Mutating a nanobody against a Lactobacillus DUF3173 protein

The nanobody covers a largely helical face of its target, a DUF3173 family protein from Lactobacillus. This surface combines nonpolar side chains, a lysine, and exposed backbone where a helix runs into a loop. All structures here are computed, and every verdict on binding comes from a prediction rather than a measurement.

Target sequence: MKKEFVDYNDLRKLGFGENQARRIIRITKQTLVKAGYGFYNGRRVGLVPYTAVCKILALPDKEGDRNANN

Starting nanobody: QVQLVESGGGLVQAGGSLRLSCAASGFTDVPINAHWYRQAPGKEREWVAAISLLIDIAHYADSVKGRFTISRDNAKNTVYLQMNSLKPEDTAVYYCNVGTFGGYGPFREYWGQGTQVTVSS

A model of the two together, with the target as the first chain:
């Protein structure tokens, strides 16, 4: 199942730790605000675009492509 | 104007080492990731390594894990690829790729012109 947007719990399911998942969400929102998407500055919900997270993590943005040995 | 300049390529014997550099300048957008790719003659371009510039997490293709290390120096706006235990199969043109977010469009990519690495047996 594909998600267009991901939150903290989604990142935890991918194997990120608590602090790591929170940091990823925070940095993604900050980056989007810097890129002109001010909507992300005012939201309390930690839902961010999956493709933005993938690019910030330097992962391929196609789902499931984290190497076969994840 | 964005410029990516690779350097450090050359001819080396198998088992040897090289360090590639990708010097970046002219960015007005936020650099968020960097990649190294390579392309051997007659083959499709192959992803080699990636680094998140914001979180400092690195990723490697299986064929280079344990031999190659991607790193960066933010003070110099430079990304490196340290290549150890080189094999003839590593012979290729190596390309640097930097990804950014900007004021329009969520993502842009920039490519260097490539640097040749030749590993002789």
């Amino acid at each position: 199942m594909k998600k267009e947007f991901v939150d903290y719990n989604d990142l935890r399911k991918l194997g990120f730790g608590e602090n790591q998942a929170r940091r990823i969400i925070r940095i993604t929102k900050q980056t989007l605000v810097k890129a002109g998407y001010g909507f992300y500055n005012g939201r309390r919900v930690g839902l961010v675009p999956y493709t933005a997270v993938c690019k910030i993590l330097a992962l391929p943005d196609k789902e499931g492509d984290r190497n076969a040995n994840n | 104007q964005v410029q990516l300049v690779e350097s450090g390529g050359g001819l080396v014997q198998a088992g040897g080492s090289l360090r590639l550099s990708c010097a970046a300048s002219g960015f007005t957008d936020v650099p968020i990731n960097a990649h190294w790719y390579r392309q051997a003659p007659g083959k499709e371009r192959e992803w080699v390594a990636a680094i998140s510039l914001l979180i400092d997490i690195a990723h490697y293709a299986d064929s280079v894990k344990g031999r190659f290390t991607i790193s960066r120096d933010n003070a110099k706006n430079t990304v490196y690829l340290q290549m150890n235990s080189l094999k003839p199969e590593d012979t290729a043109v190596y390309y640097c790729n930097v990804g950014t977010f900007g004021g329009y469009g969520p993502f842009r990519e920039y490519w260097g012109q490539g640097t040749q690495v030749t590993v002789s047996s």

Numbering is sequential along each chain and follows no antibody scheme. Target residues are always marked as such, and all others belong to the nanobody, whose binding loops are CDR1, CDR2 and CDR3. Each mutant is made from and compared with the reference, the best design so far.

The first mutant combines S52->Y, L54->W and H59->W in CDR2 with G102->I in CDR3. S52 and H59 hydrogen-bond to the backbone of target I56 and L57 respectively, L54 rests on target I27, T31 and I56, and G102 grazes target A35. Predicted affinity decreases sharply, and the starting design remains the reference. The mutant cannot be placed reliably on the target. Three large rings may overcrowd a close fit, though no single mutation can be blamed.

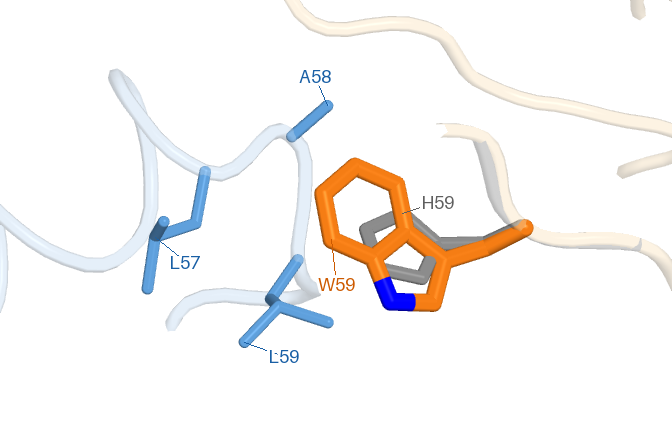
H59->W is laid onto the reference pose beside target L57, A58 and L59, with the old side chain gray, the new one orange and target residues blue. Each close-up shows one of several predicted models, with close polar atoms joined by dashes; the text follows the consensus of the predictions, so the two can differ.

Next comes I32->L alone, in CDR1, where isoleucine lies against target K55 and I56. Predicted affinity is essentially unchanged, so the reference stays. Leucine meets the same two residues, as seems reasonable for an isomer, while F101 and F107 adjust their contacts elsewhere.

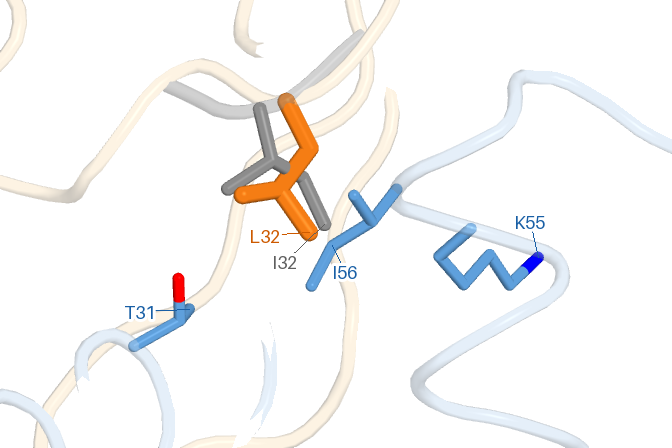
I32->L is shown with target T31, K55 and I56.

Three CDR3 mutations follow: F101->L, G103->Y and E109->D. F101 lies across target T31, A35 and A52, G103 only brushes target A35, and E109 has no lasting partner. The set is predicted to stabilize the complex and becomes the reference. L101 keeps only target A35, Y103 covers target A35 and G36, and F107 picks up target A52. The tyrosine plausibly buries surface at the helix end that glycine leaves open, but its share is not isolated here.

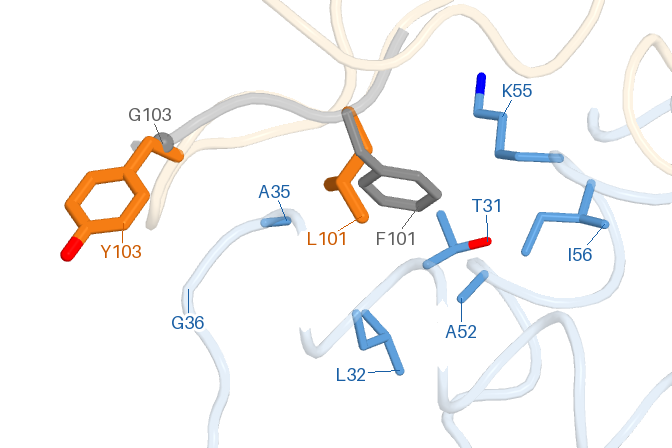
F101->L and G103->Y appear among target residues including T31, A35, G36 and A52.

Another mutant carries V30->L, I32->W, A50->I and F107->D. V30 skims target T31 and K34, and A50 skims target A58. More closely engaged are I32, on target K55 and I56, and F107, on target T51, A52 and K55. Together the mutations are predicted to destabilize the complex severely and are dropped. With no dependable pose, one can only suspect that tryptophan is too bulky or that aspartate brings charge where a ring fits.

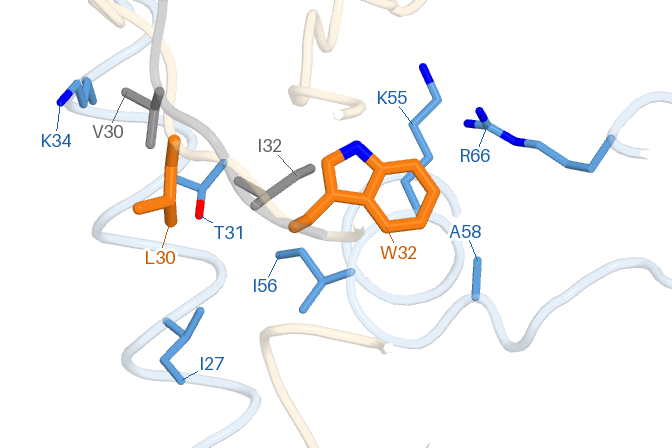
I32->W and V30->L are drawn with target residues including T31, K34, K55 and I56.

F107->Y adds a hydroxyl to the CDR3 ring that sits on target T51, A52 and K55. Predicted affinity decreases, and phenylalanine stays. Tyrosine holds only target K55, L101 loses target A35, and Y104 loses its hydrogen bonds to the backbone of target A35 and G36. Accommodating the polar hydroxyl probably displaces the neighboring part of the loop.

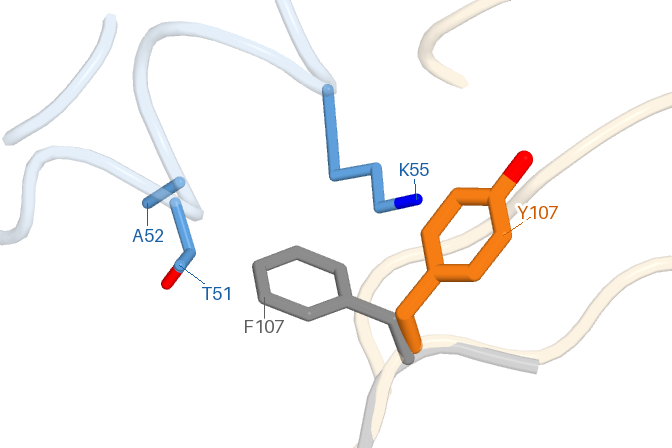
F107->Y is shown beside target T51, A52 and K55.

I32->L now returns in the presence of the altered CDR3, with isoleucine still on target K55 and I56. This time predicted affinity increases, and L32 is carried forward. Its partners are the same, so the contacts do not explain the gain. The worth of a mutation can evidently depend on the sequence around it.

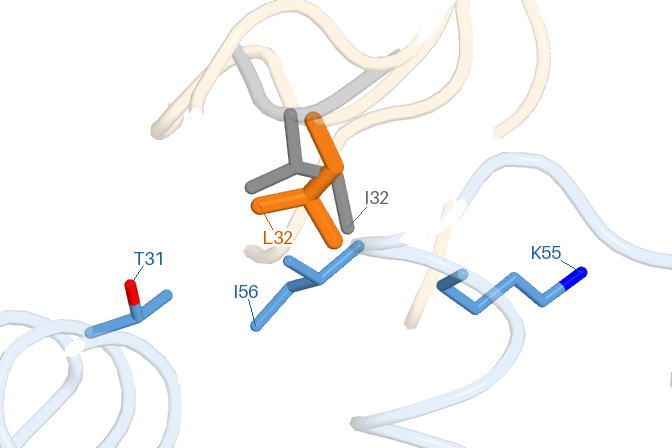
I32->L is seen against target T31, K55 and I56.

G99->E, Y103->G and F107->Y arrive together in CDR3. G99 has no regular contact, Y103 covers target A35 and G36, and F107 meets target T51, A52 and K55. The mutant is predicted to destabilize the complex and is set aside. E99 forms a salt bridge with target K55, but G103 hardly reaches target A35, Y107 lacks target A52, and L32 lets go of target I56. The charge pair apparently cannot repay the lost packing.

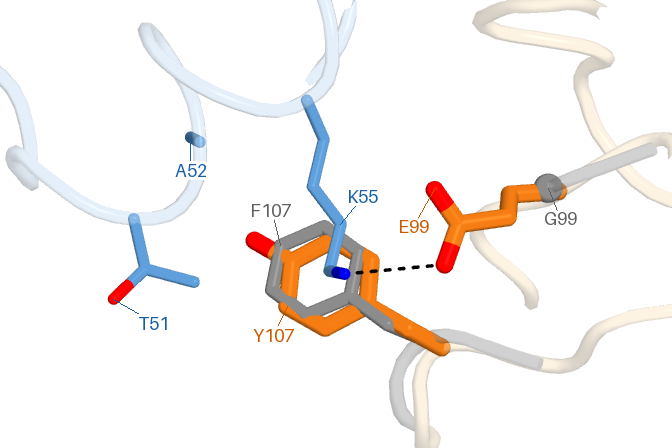
F107->Y and G99->E are drawn with target T51, A52 and K55.

D56->P replaces a CDR2 aspartate that makes no consistent contact with the target. An increase in predicted affinity brings P56 into the reference. The proline only grazes target R23, but neighboring I57 now leans on target L57. Because proline restricts backbone rotation, it may hold the loop in a useful shape, although removing the charge could also matter.

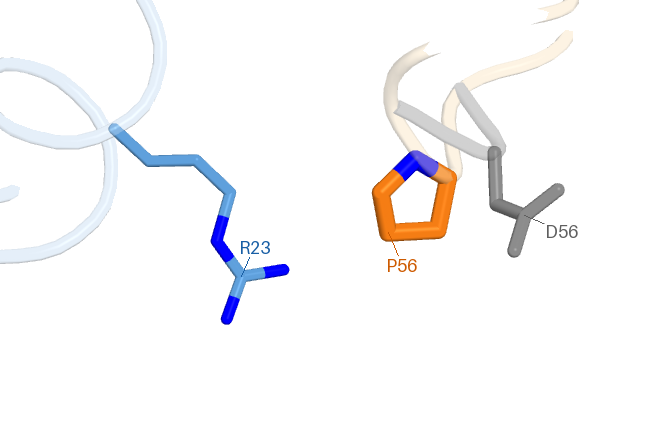
D56->P is shown near target R23.

The next mutant joins L54->E to L101->W, Y103->Q and Y104->M. L54 contacts target I27, T31 and I56. The other three gather around target A35, G36 and Y37, where Y104 hydrogen-bonds to backbone. Predicted affinity decreases steeply, and none is kept. W101 reaches target L32, A35 and A52, but Q103 makes only faint contact and M104 lacks the bond to target G36. E54 sits against target I27 and I56, probably a costly place to strip water from a carboxylate.

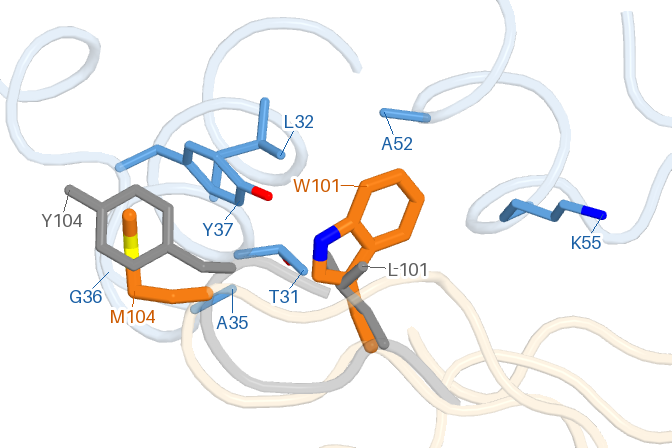
Y104->M and L101->W appear with target residues including L32, A35, G36, Y37 and A52.

L32->A, I51->R and Y104->F alter all three loops. In the current reference, L32 touches target K55, I51 brushes target A58, and Y104 bonds to target A35 and G36. Strong destabilization of the complex is predicted, so the reference stands. The nanobody shifts, with F104 making a backbone hydrogen bond to target Y37 instead. A32 touches target K55 and I56, and R51 remains marginal. A smaller side chain, a new charge and a missing hydroxyl could each contribute.

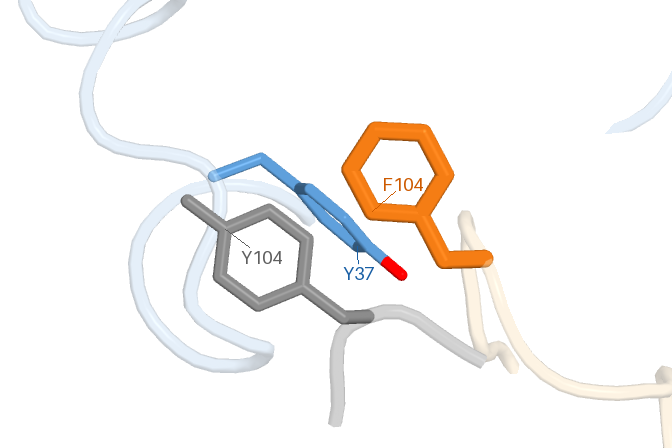
Y104->F is shown at target Y37, with the reference laid onto the mutant's pose.

V30->N puts an amide in CDR1 where valine skims target T31 and K34. Predicted affinity holds about level, and the reference is unchanged. Asparagine makes the same glancing contacts, suggesting that this edge position contributes little with either residue.

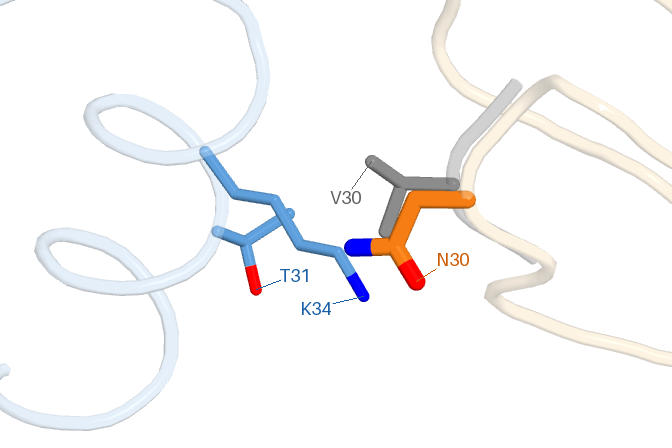
V30->N is drawn beside target T31 and K34.

V30->N then reappears with I55->F, G105->L and D109->K. I55, in CDR2, lies on target I24, I27 and I56. V30 is peripheral as before, G105 grazes target Y37, and D109 has no regular partner. The combination is predicted to stabilize the complex, and all four enter the reference. F55 spans target Q20, R23, I24 and L57, K109 reaches target N70, and N30 and L105 make little or no contact. L32 gains target T31 and I57 gains target F16, while CDR3 sheds some packing. The broad ring bridging two helices is a plausible contributor, though the credit belongs to the set.

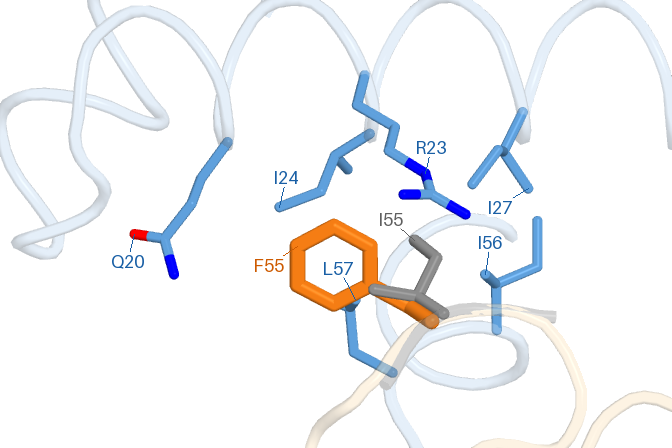
I55->F is shown among target Q20, R23, I24, I27, I56 and L57.

N30->E, A50->E, I51->V and F55->K come next. N30 lightly touches target T31 and K34, A50 and I51 brush target A58, and F55 covers the patch around target I24. There is a large decrease in predicted affinity, and the mutant is discarded. No trustworthy pose emerges. Losing the ring while bringing three charges near a largely nonpolar face may be responsible.

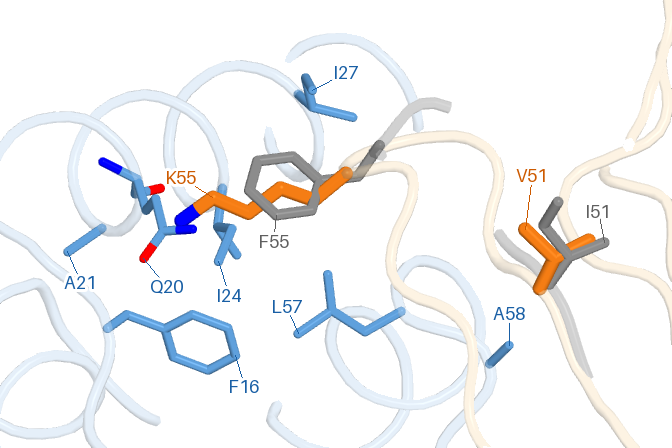
F55->K and I51->V are laid onto the reference pose near target residues including Q20, I24, L57 and A58.

I51->H changes a CDR2 residue that scarcely reaches target A58. It is predicted to destabilize the complex, so isoleucine remains. Histidine is just as marginal, yet F55 moves from target Q20 toward target I27 and I56, and I57 loses target F16 and L57. I51 probably supports the loop that presents these side chains.

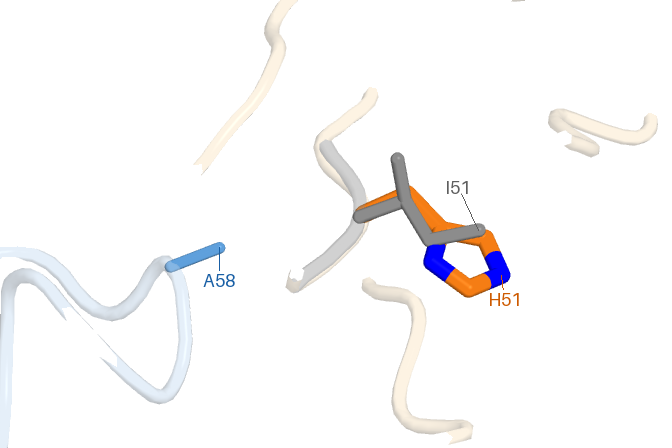
I51->H is seen next to target A58.

S52->G removes the small side chain of a residue that hydrogen-bonds to the backbone of target I56 and touches target L57. Predicted affinity decreases, and serine is retained. Glycine makes no such bond, and L54 loses target I56, although F55 gains target I27. The missing bond is the simplest explanation, perhaps compounded by a more flexible loop.

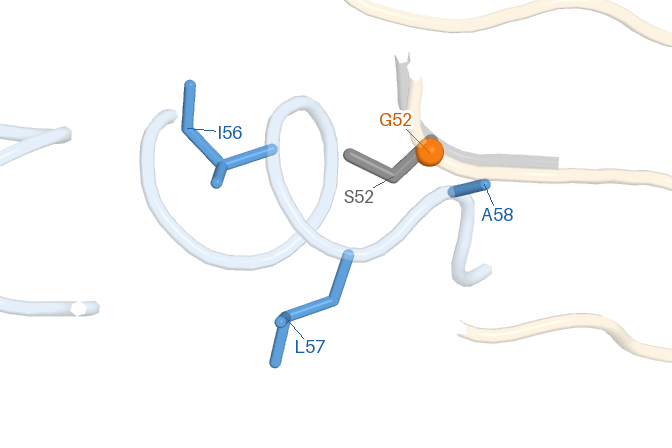
S52->G is drawn with target I56, L57 and A58.

Y103->S shortens the CDR3 residue resting on target G36. The mutation is predicted to destabilize the complex and is not adopted. Serine merely brushes target A35, while L32 loses target T31 and framework W47 loses target R66. A target glycine leaves its backbone exposed, and a flat ring likely covers it better than serine can.

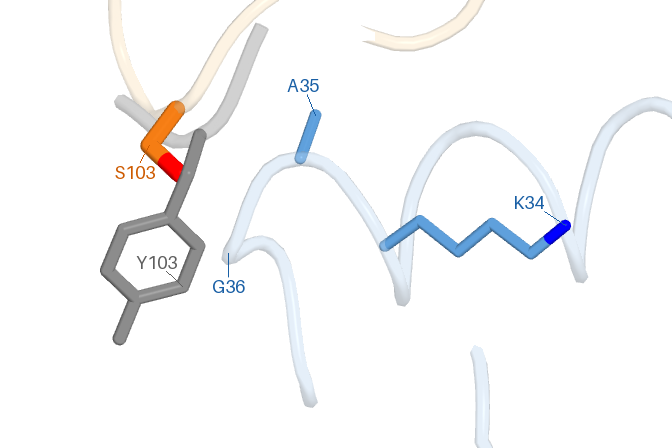
Y103->S is shown with target K34, A35 and G36.

Another set comprises F55->I, Y103->P, R108->E and K109->D. F55 contacts target Q20, R23, I24 and L57, Y103 contacts target G36, K109 contacts target N70, and R108 has no fixed partner. Predicted affinity decreases greatly, leaving the reference in place. In a shifted pose, I55 returns to target I24, I27 and I56, P103 hardly touches, and neither acid engages the target. Y104 also loses its bond to target G36, perhaps because the adjacent proline reshapes the loop.

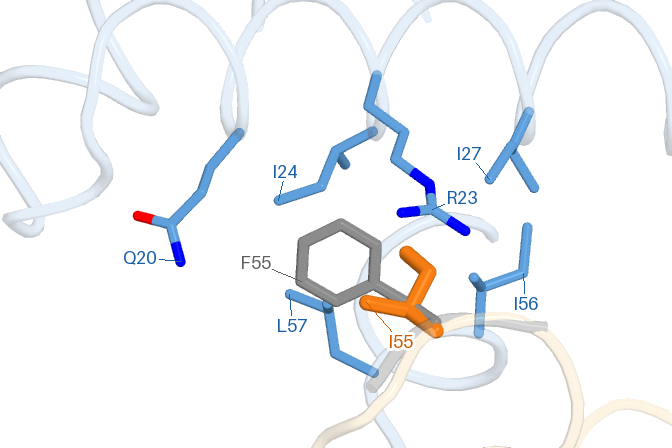
F55->I appears with target Q20, R23, I24, I27, I56 and L57.

F55->I is also combined with Y103->R and Y104->I. This replaces the ring on the patch around target I24 and both rings at target G36. The trio is predicted to destabilize the complex markedly and is left behind. The nanobody again moves. R103 hydrogen-bonds to the backbone of target A35, but I55 touches only target I27 and I104 disengages. The new bond seems a poor exchange for the packing and bonds given up.

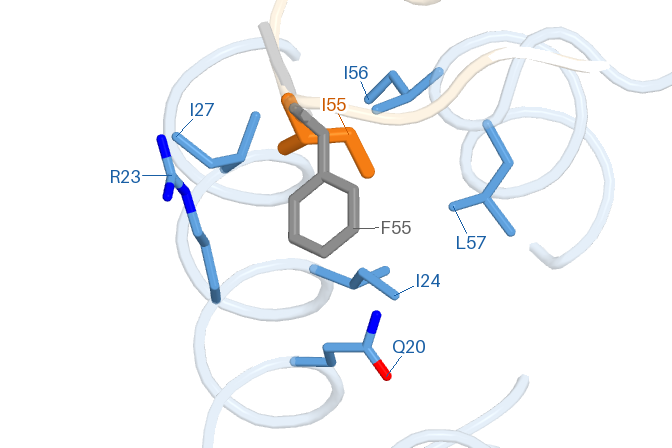
F55->I in this mutant is drawn among target Q20, R23, I24, I27, I56 and L57.

N33->K is tried with I51->T, F55->Y and Y103->K. N33, in CDR1, bonds to the backbone of target K55 and rests on target A58, which I51 grazes. F55 and Y103 cover their patches at target I24 and G36. Predicted affinity decreases by a wide margin, and the reference is kept. The placement is too uncertain to read contacts from, but a long lysine may be unable to reproduce the short-range bond of N33, and the other mutations could add to the cost.

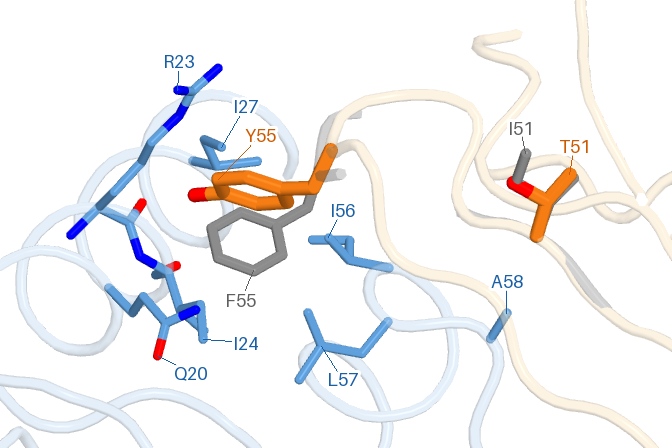
F55->Y and I51->T are laid onto the reference pose near target residues including Q20, R23, I24, L57 and A58.

The best design overall carries V30->N, I32->L, I55->F, D56->P, F101->L, G103->Y, G105->L and E109->K, the last by way of aspartate. Its predicted affinity is far above that of the start, and its interface is modelled with confidence.

Final nanobody: QVQLVESGGGLVQAGGSLRLSCAASGFTDNPLNAHWYRQAPGKEREWVAAISLLFPIAHYADSVKGRFTISRDNAKNTVYLQMNSLKPEDTAVYYCNVGTLGYYLPFRKYWGQGTQVTVSS

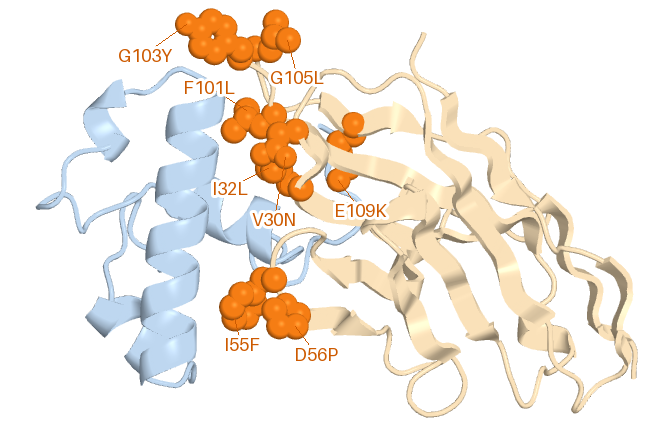
The whole final complex is shown with the target pale blue, the nanobody pale orange and side chains that differ from the start as orange spheres.

The predictions favor a binder that pairs hydrogen bonds to this target's backbone with nonpolar packing on its helices. N33, S52 and H59 supply modestly sized polar side chains along target K55 to L57, though only S52 is tested alone. Beside them, leucines at 32 and 54 cover target I27, T31 and I56 between them, while F55 and I57 extend the nonpolar cover to target F16, I24 and L57. Isoleucine at 51 and proline at 56 are favored despite little contact, probably because they shape CDR2.

In CDR3, the predictions favor tyrosine at 103 over target G36, the bonds from Y104 to the backbone of target A35 and G36, and phenylalanine rather than tyrosine at 107, against target K55. L101 touches target A35, and K109 and framework Y37 and W47 reach the target loop from R66 to N70, but their individual worth is untested. Position 30 accepts valine or asparagine. The predictions argue against shrinking 52 or 103 and, on the less direct evidence of combined mutations, against crowding 32, 52, 54 and 59 with large rings or putting charge at 33, 54, 55 or 107.